Target, a VCBS repeat-containing protein from Bdelloidea: MVAVHLNPGNNTFNAETLYSTGSDPRSIAVVDVNGDNKPDIVVANTGSNNVGIFLNTGTGTFSAQTTYPVGSDPYSVAVVDVNSDNKPDIIVANLSDNTVGVLLHC

Starting binder, a nanobody: EVQLVESGGGLVQPGGSLRLSCTASGMSSHFIMMGWYRQAPGNQRELAATIDSHGGTMYADSVKGRFTISRDKNTVYLQMNSLKPEDTAVYYCHLVTFSSSDSLAIYWGQGTQVTVSS

The two are predicted to dock like this:
Amino acid sequence: MVAVHLNPGNNTFNAETLYSTGSDPRSIAVVDVNGDNKPDIVVANTGSNNVGIFLNTGTGTFSAQTTYPVGSDPYSVAVVDVNSDNKPDIIVANLSDNTVGVLLHC
Amino acid sequence: EVQLVESGGGLVQPGGSLRLSCTASGMSSHFIMMGWYRQAPGNQRELAATIDSHGGTMYADSVKGRFTISRDKNTVYLQMNSLKPEDTAVYYCHLVTFSSSDSLAIYWGQGTQVTVSS
Repeated sequence: MVAVHLNPGNNTFNAETLYSTGSDPRSIAVVDVNGDNKPDIVVANTGSNNVGIFLNTGTGTFSAQTTYPVGSDPYSVAVVDVNSDNKPDIIVANLSDNTVGVLLHC
Repeated sequence: EVQLVESGGGLVQPGGSLRLSCTASGMSSHFIMMGWYRQAPGNQRELAATIDSHGGTMYADSVKGRFTISRDKNTVYLQMNSLKPEDTAVYYCHLVTFSSSDSLAIYWGQGTQVTVSS
């Protein structure tokens, strides 16, 4: 992936780091998904029909996303422990399917 | 172009307070999260506090109960109370936002020195 910097200004002192999402990312949740007390990012990639997870490395940078297929046009994500395993689970609302997906974190 | 404007640091006695601010501008969409990471001499940069676009917050264990992060639009504030010498560090504003090309972008401020001298 080549990062393209479309710059309306030309004086940037802050190096930007880009992380590819899927297509048309719409909804995000910020949560600790792996128990390391660091804020991770969960994204609904509406155009790619998956959920992406970016793990915080501990210093404010992220891993490349890991994607998990879900139903069509995921529009909203929430993170909750639905099965009482003390691990966060991801709930996804899939617009075109009129369904709710659950990704269980075990 | 995304710009982060930081303010607030300084020298303070133990037990004192400081308030940091960071304003983000030039973003193509709403921020995902903003906050501060801090780096003491000889250490790696570590989380201090973050706040997301829905108001959710996370804090390092070492600052819980003493630091409070809050948000007003694209400006975040870190209220730092009961400061200790071990809070001495450069505090870097951290911004995560969507970019215009199906990606996430991370931006860092230039850093604000906080010194708590005994």

The site spans target strands and loops, including hydrophobic Y19, I28, I41, F54 and F62. The binder's CDR3 runs alongside target T17, Y19 and T21, pairing backbone to backbone, while CDR1, CDR2 and the framework touch the surrounding surface. Numbering is sequential along each chain and follows no antibody scheme. All structures and binding effects here are computed, not measured.

Problem: How do S103G and Y107H affect the binder's recognition of the target?

Solution: Predicted recognition suffers badly. Binder S103 only grazes the target, whereas Y107 lies against target E16 and hydrogen-bonds to it. The candidate has no reliable pose, perhaps because histidine cannot replace that bond or glycine loosens CDR3. The starting design remains the current lead.

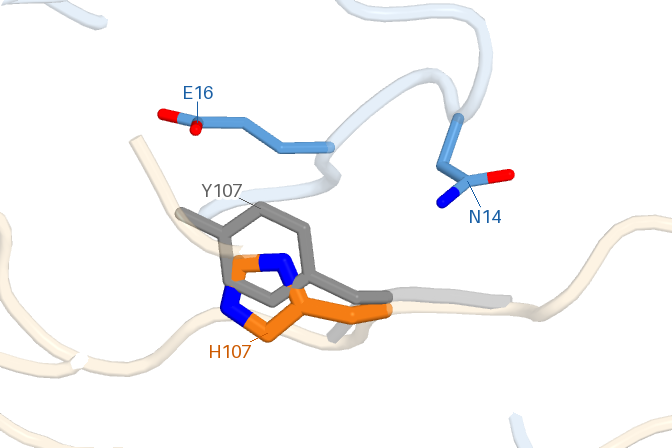
Y107H overlaid on the earlier pose near target N14 and E16, with the old side chain gray, the new one orange and target residues blue. Each close-up shows one of several predicted models, with close polar atoms joined by dashes; the description keeps to bonds found in a majority of the models.

Problem: What happens to affinity when D52G and F98N are introduced?

Solution: Predicted affinity falls sharply. In the current lead, D52 rests on target V30, and F98 covers target P25 and I28. No dependable pose emerges, plausibly because glycine and polar asparagine cover these nonpolar surfaces poorly.

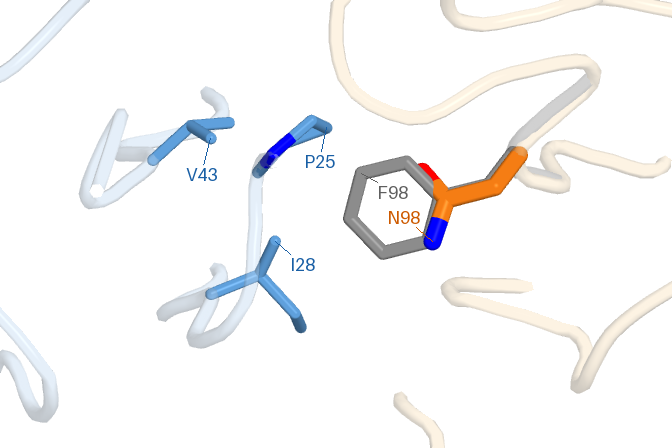
F98N overlaid on the earlier pose near target P25, I28 and V43.

Problem: What do D52E and F98M do to binding?

Solution: Nothing notable; predicted binding holds steady, and the current lead stays. Binder E52 still meets target V30, and M98 meets target P25 and I28. Position 98 apparently needs no aromatic ring if its side chain remains hydrophobic.

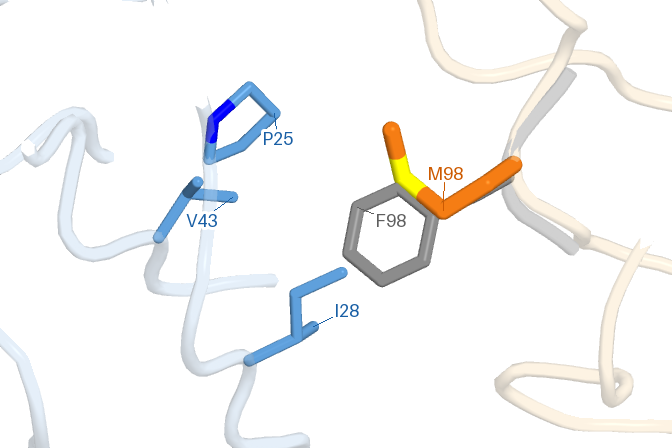
F98M beside target P25, I28 and V43.

Problem: How does the candidate with M58F and V96W bind compared with the current lead?

Solution: It is predicted to bind far more weakly. Binder M58 lies against target D32, K38 and P39, and V96 against target F62. The aromatic replacements may be too bulky, though no trustworthy pose is available to confirm crowding.

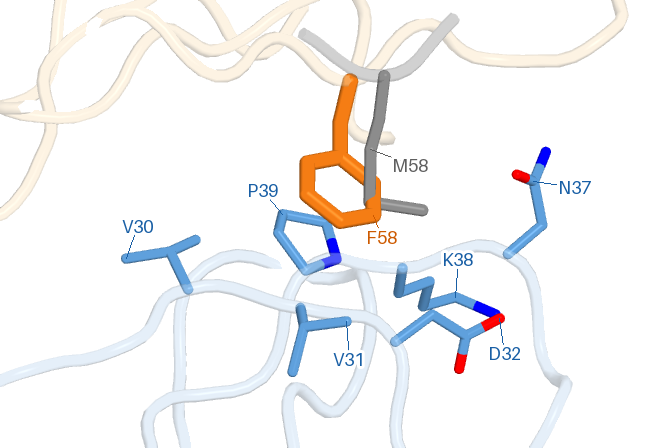
M58F beside target D32, K38 and P39.

Problem: Are D102Y and I106F an upgrade for binding?

Solution: No, they are a large predicted downgrade. Binder D102 hydrogen-bonds to target T21 and the backbone of target D24, while I106 sits against target Y19 and F62. The candidate cannot be placed confidently; either new ring might disturb CDR3's backbone pairing.

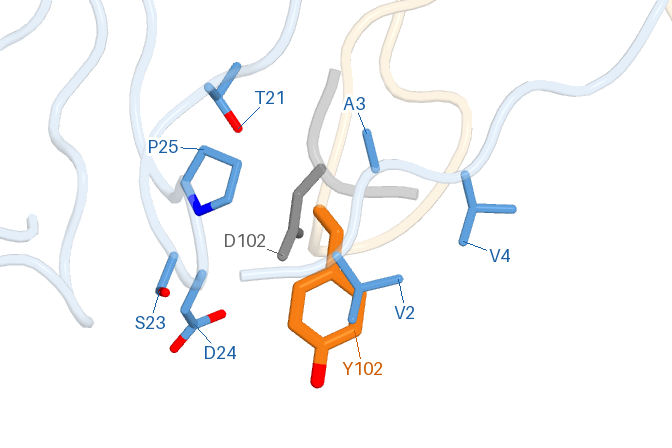
D102Y beside target T21, S23, D24 and P25.

Problem: Is binding impaired by I32L and V96F?

Solution: Yes, severely, according to the prediction, which yields no reliable pose. In the current lead, I32 in CDR1 touches target I28, and V96 touches target F62. Both candidates with an aromatic residue at 96 fare badly, suggesting limited room, although each carries another mutation.

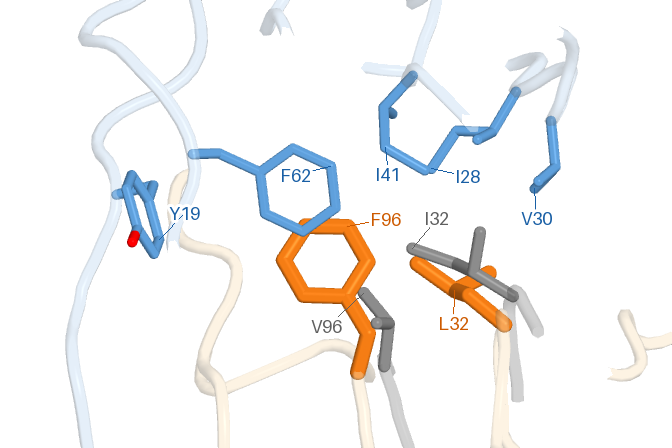
V96F and I32L among target Y19, I28, I41 and F62.

Problem: What is the effect of H94Q and I106V on recognition?

Solution: Predicted recognition improves, and this candidate becomes the current lead. Binder Q94 keeps histidine's hydrogen bond to the target G60 backbone, without its packing. The smaller V106 retains the backbone pairing with target T17 and contact with target Y19 and F62.

Elsewhere, binder L47 gains a backbone hydrogen bond with target G58 and binder S103 settles on target L18, while binder M33 leaves target V30. Slimmer side chains may let the binder seat better, but neither mutation can take sole credit.

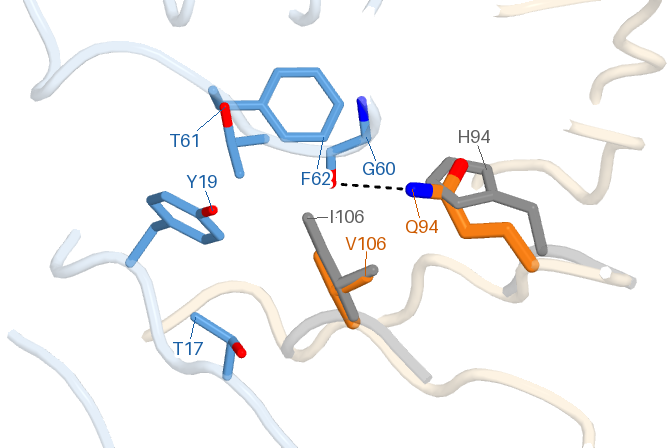
I106V and H94Q beside target T17, Y19, G60 and F62.

Problem: What happens to affinity with L104T and A105N?

Solution: Predicted affinity drops steeply, leaving no dependable pose. Binder L104 nestles against target T21, I41 and F54, whereas A105 merely brushes target E16 to L18. Smaller, more polar threonine probably fills leucine's hydrophobic space poorly, though asparagine may also contribute.

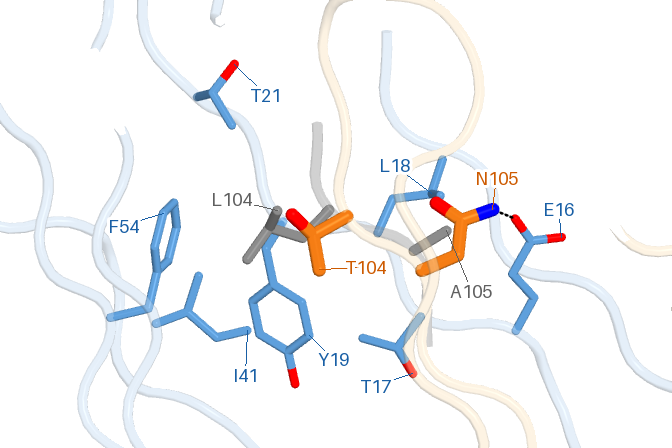
L104T and A105N among target E16 to Y19, T21, I41 and F54.

Problem: What do D102Y and V106I do to binding?

Solution: They weaken predicted binding. Binder Y102 keeps its backbone pairing with target T21 but loses the additional bond there, the bond to target D24 and contact with target P25. Restored I106 touches the same residues as valine, while binder L47 loses target K38. The losses at 102 offer the likeliest explanation.

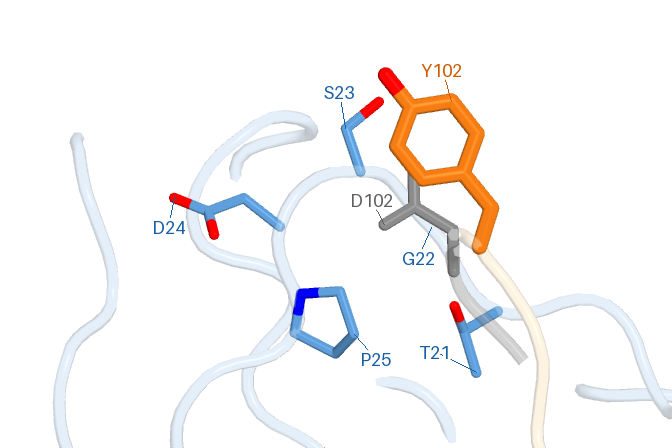
D102Y beside the target loop from T21 to P25.

Problem: How does the candidate with F98L and L104I compare with the current lead?

Solution: It is predicted to bind more tightly and becomes the current lead. Binder L98 still covers target P25 and I28. Binder I104 keeps the backbone pairing with target Y19 and the packing against target T21, I41 and F54. These unchanged contacts do not explain the gain; a better hydrophobic fit is one possibility.

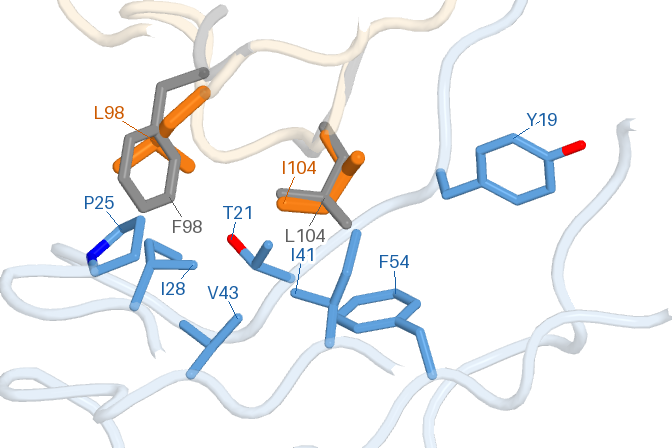
L104I and F98L among target Y19, P25, I28, I41 and F54.

Problem: Are S103L and I104W an upgrade?

Solution: No, they are a substantial predicted downgrade. Binder residue 103 shifts from target L18 to S20, and W104 trades target T21 for packing against Y19 and F62. Although binder M33 and Q44 gain contacts, binder I32, L98 and D102 lose target I41, P25 and S23, respectively. Tryptophan's bulk may be displacing its neighbours.

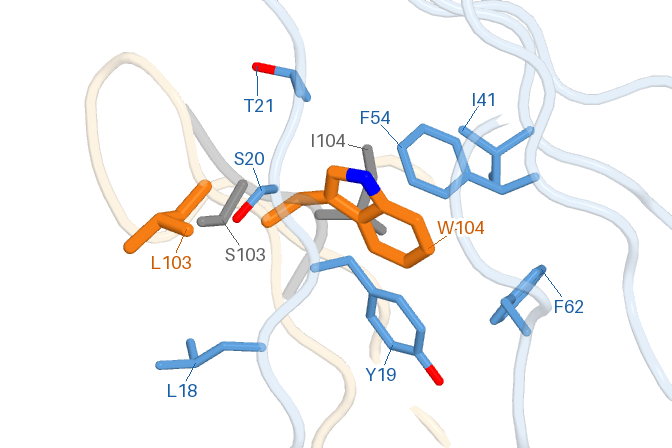
I104W and S103L among target L18 to T21, I41, F54 and F62.

Problem: Is binding impaired by H30F and L98H?

Solution: Yes, predicted binding is impaired. Binder H30 in CDR1 skims target I28, and F30 finds no lasting contact. Binder H98 still meets target P25 and I28, and binder M33 regains target V30. Contacts alone explain little, but polar histidine may suit this nonpolar patch less well than leucine.

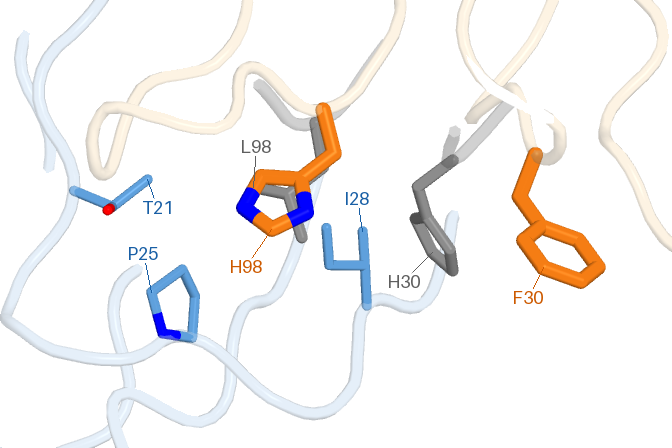
L98H and H30F with target T21, P25 and I28.

Problem: How do Y59T and D102E affect recognition?

Solution: Predicted recognition looks essentially the same, so neither mutation is kept. Binder residue 59 in CDR2 bonds to target N37 through its own backbone, which threonine also supplies. Binder E102 preserves all of aspartate's contacts, suggesting that either acidic side chain can accept the hydrogen bond from the target D24 backbone.

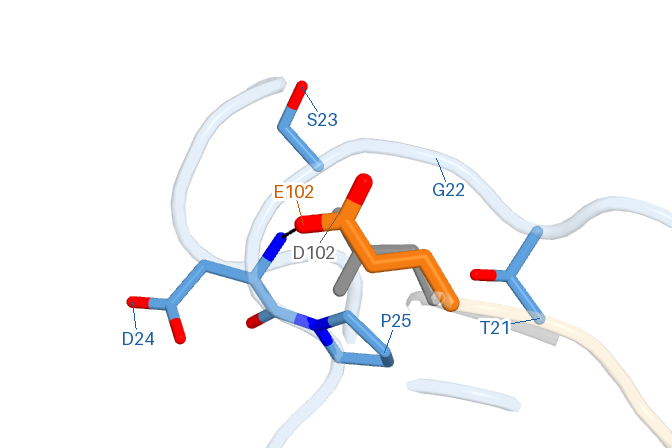
D102E beside target T21 to P25.

Problem: What happens to affinity when Q94L and D102T are introduced?

Solution: Computed affinity falls sharply. Nonpolar L94 loses the hydrogen bond to target G60. Binder T102 keeps its backbone bonds to target T21 but loses target S23, D24 and P25. Binder M33 and S103 also lose packing, and new contacts from binder Q44 and S101 apparently fail to compensate.

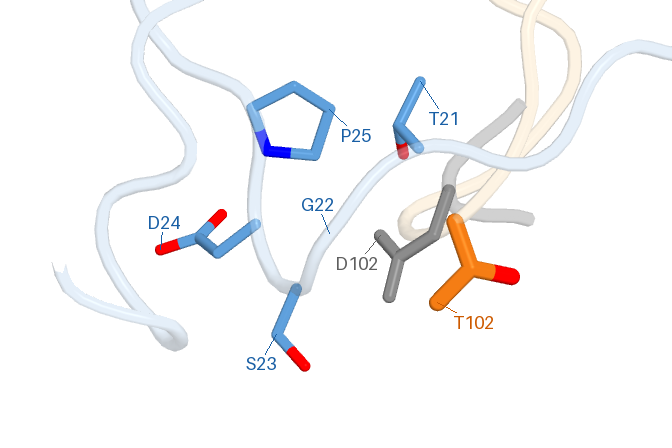
D102T beside target T21 to P25.

Problem: What do D102H and Y107D do to binding?

Solution: They greatly weaken predicted binding, and no credible pose emerges. D102H removes the carboxylate that bonds to the target D24 backbone. Y107D replaces a hydrogen-bond partner of target E16 with a like charge, which may repel it.

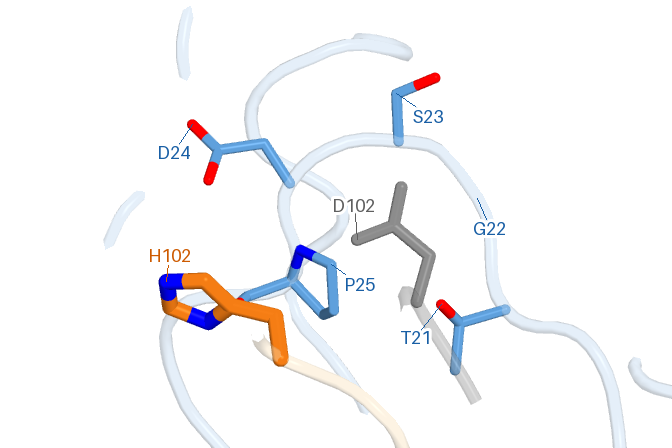
D102H overlaid on the earlier pose near target T21 to P25.

Problem: How does the candidate with Y59F and S103F bind compared with the current lead?

Solution: It is predicted to bind about as well, and the current lead stays. Binder F59 keeps the backbone bond to target N37, and F103 touches target L18 as serine does. Both positions seem to have room for a ring without needing one.

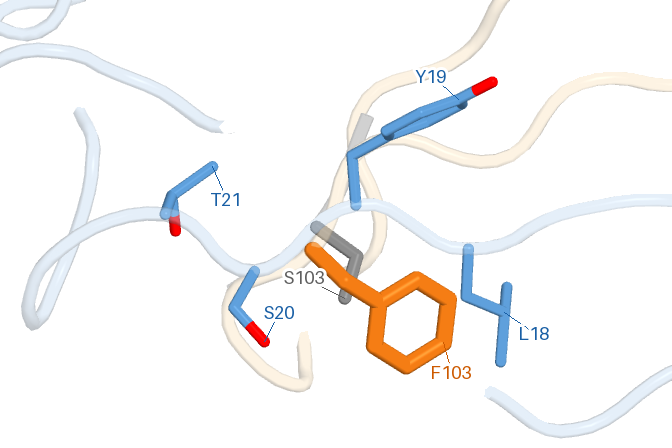
S103F beside target L18 to T21.

Problem: Are L98A and I104Y an upgrade?

Solution: No, they are a major predicted downgrade, with no reliable pose. Alanine is probably too short to cover target P25 and I28 as leucine does, and tyrosine may be too large for isoleucine's place against target I41 and F54.

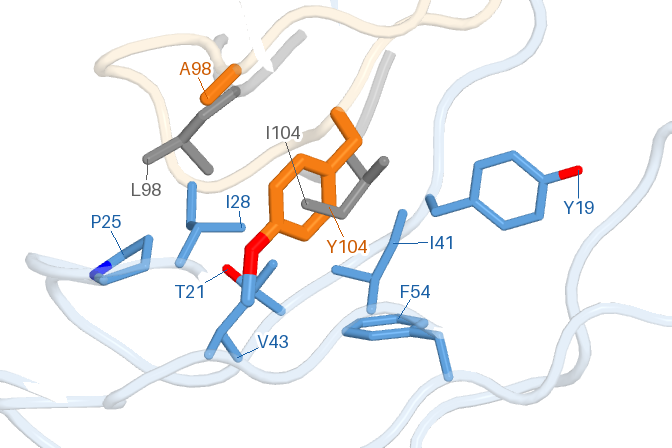
I104Y and L98A with target P25, I28, I41 and F54.

The best design carries H94Q, F98L, L104I and I106V. It is predicted to bind far better than the start, with moderate confidence in the modelled interface.

Final sequence: EVQLVESGGGLVQPGGSLRLSCTASGMSSHFIMMGWYRQAPGNQRELAATIDSHGGTMYADSVKGRFTISRDKNTVYLQMNSLKPEDTAVYYCQLVTLSSSDSIAVYWGQGTQVTVSS

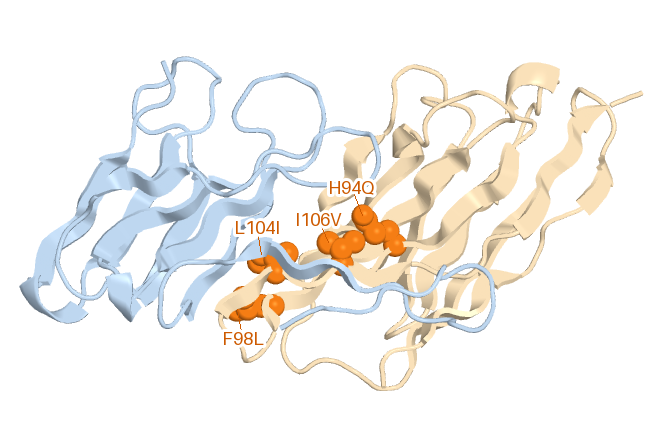
The final complex, with the target pale blue, the binder pale orange and side chains that differ from the start as orange spheres.

The predictions favor a CDR3 that pairs its backbone with target T17, Y19 and T21 and presents modestly sized hydrophobic side chains. These are leucine at 98 against target P25 and I28, isoleucine at 104 against target I41 and F54, and valine at 106 against target Y19 and F62. Around them, they favor glutamine at 94 for target G60, an acid at 102 for the target D24 backbone and tyrosine at 107 for target E16, with binder M58 and V96 retained. Binder positions 59 and 103 appear more forgiving.

Because the mutations come in pairs, individual effects remain inferences. Still, the predictions argue against aromatic bulk at binder positions 96, 102, 104 and 106, tiny or polar residues at 98 and 104, and losing the side-chain hydrogen bonds at 94, 102 and 107.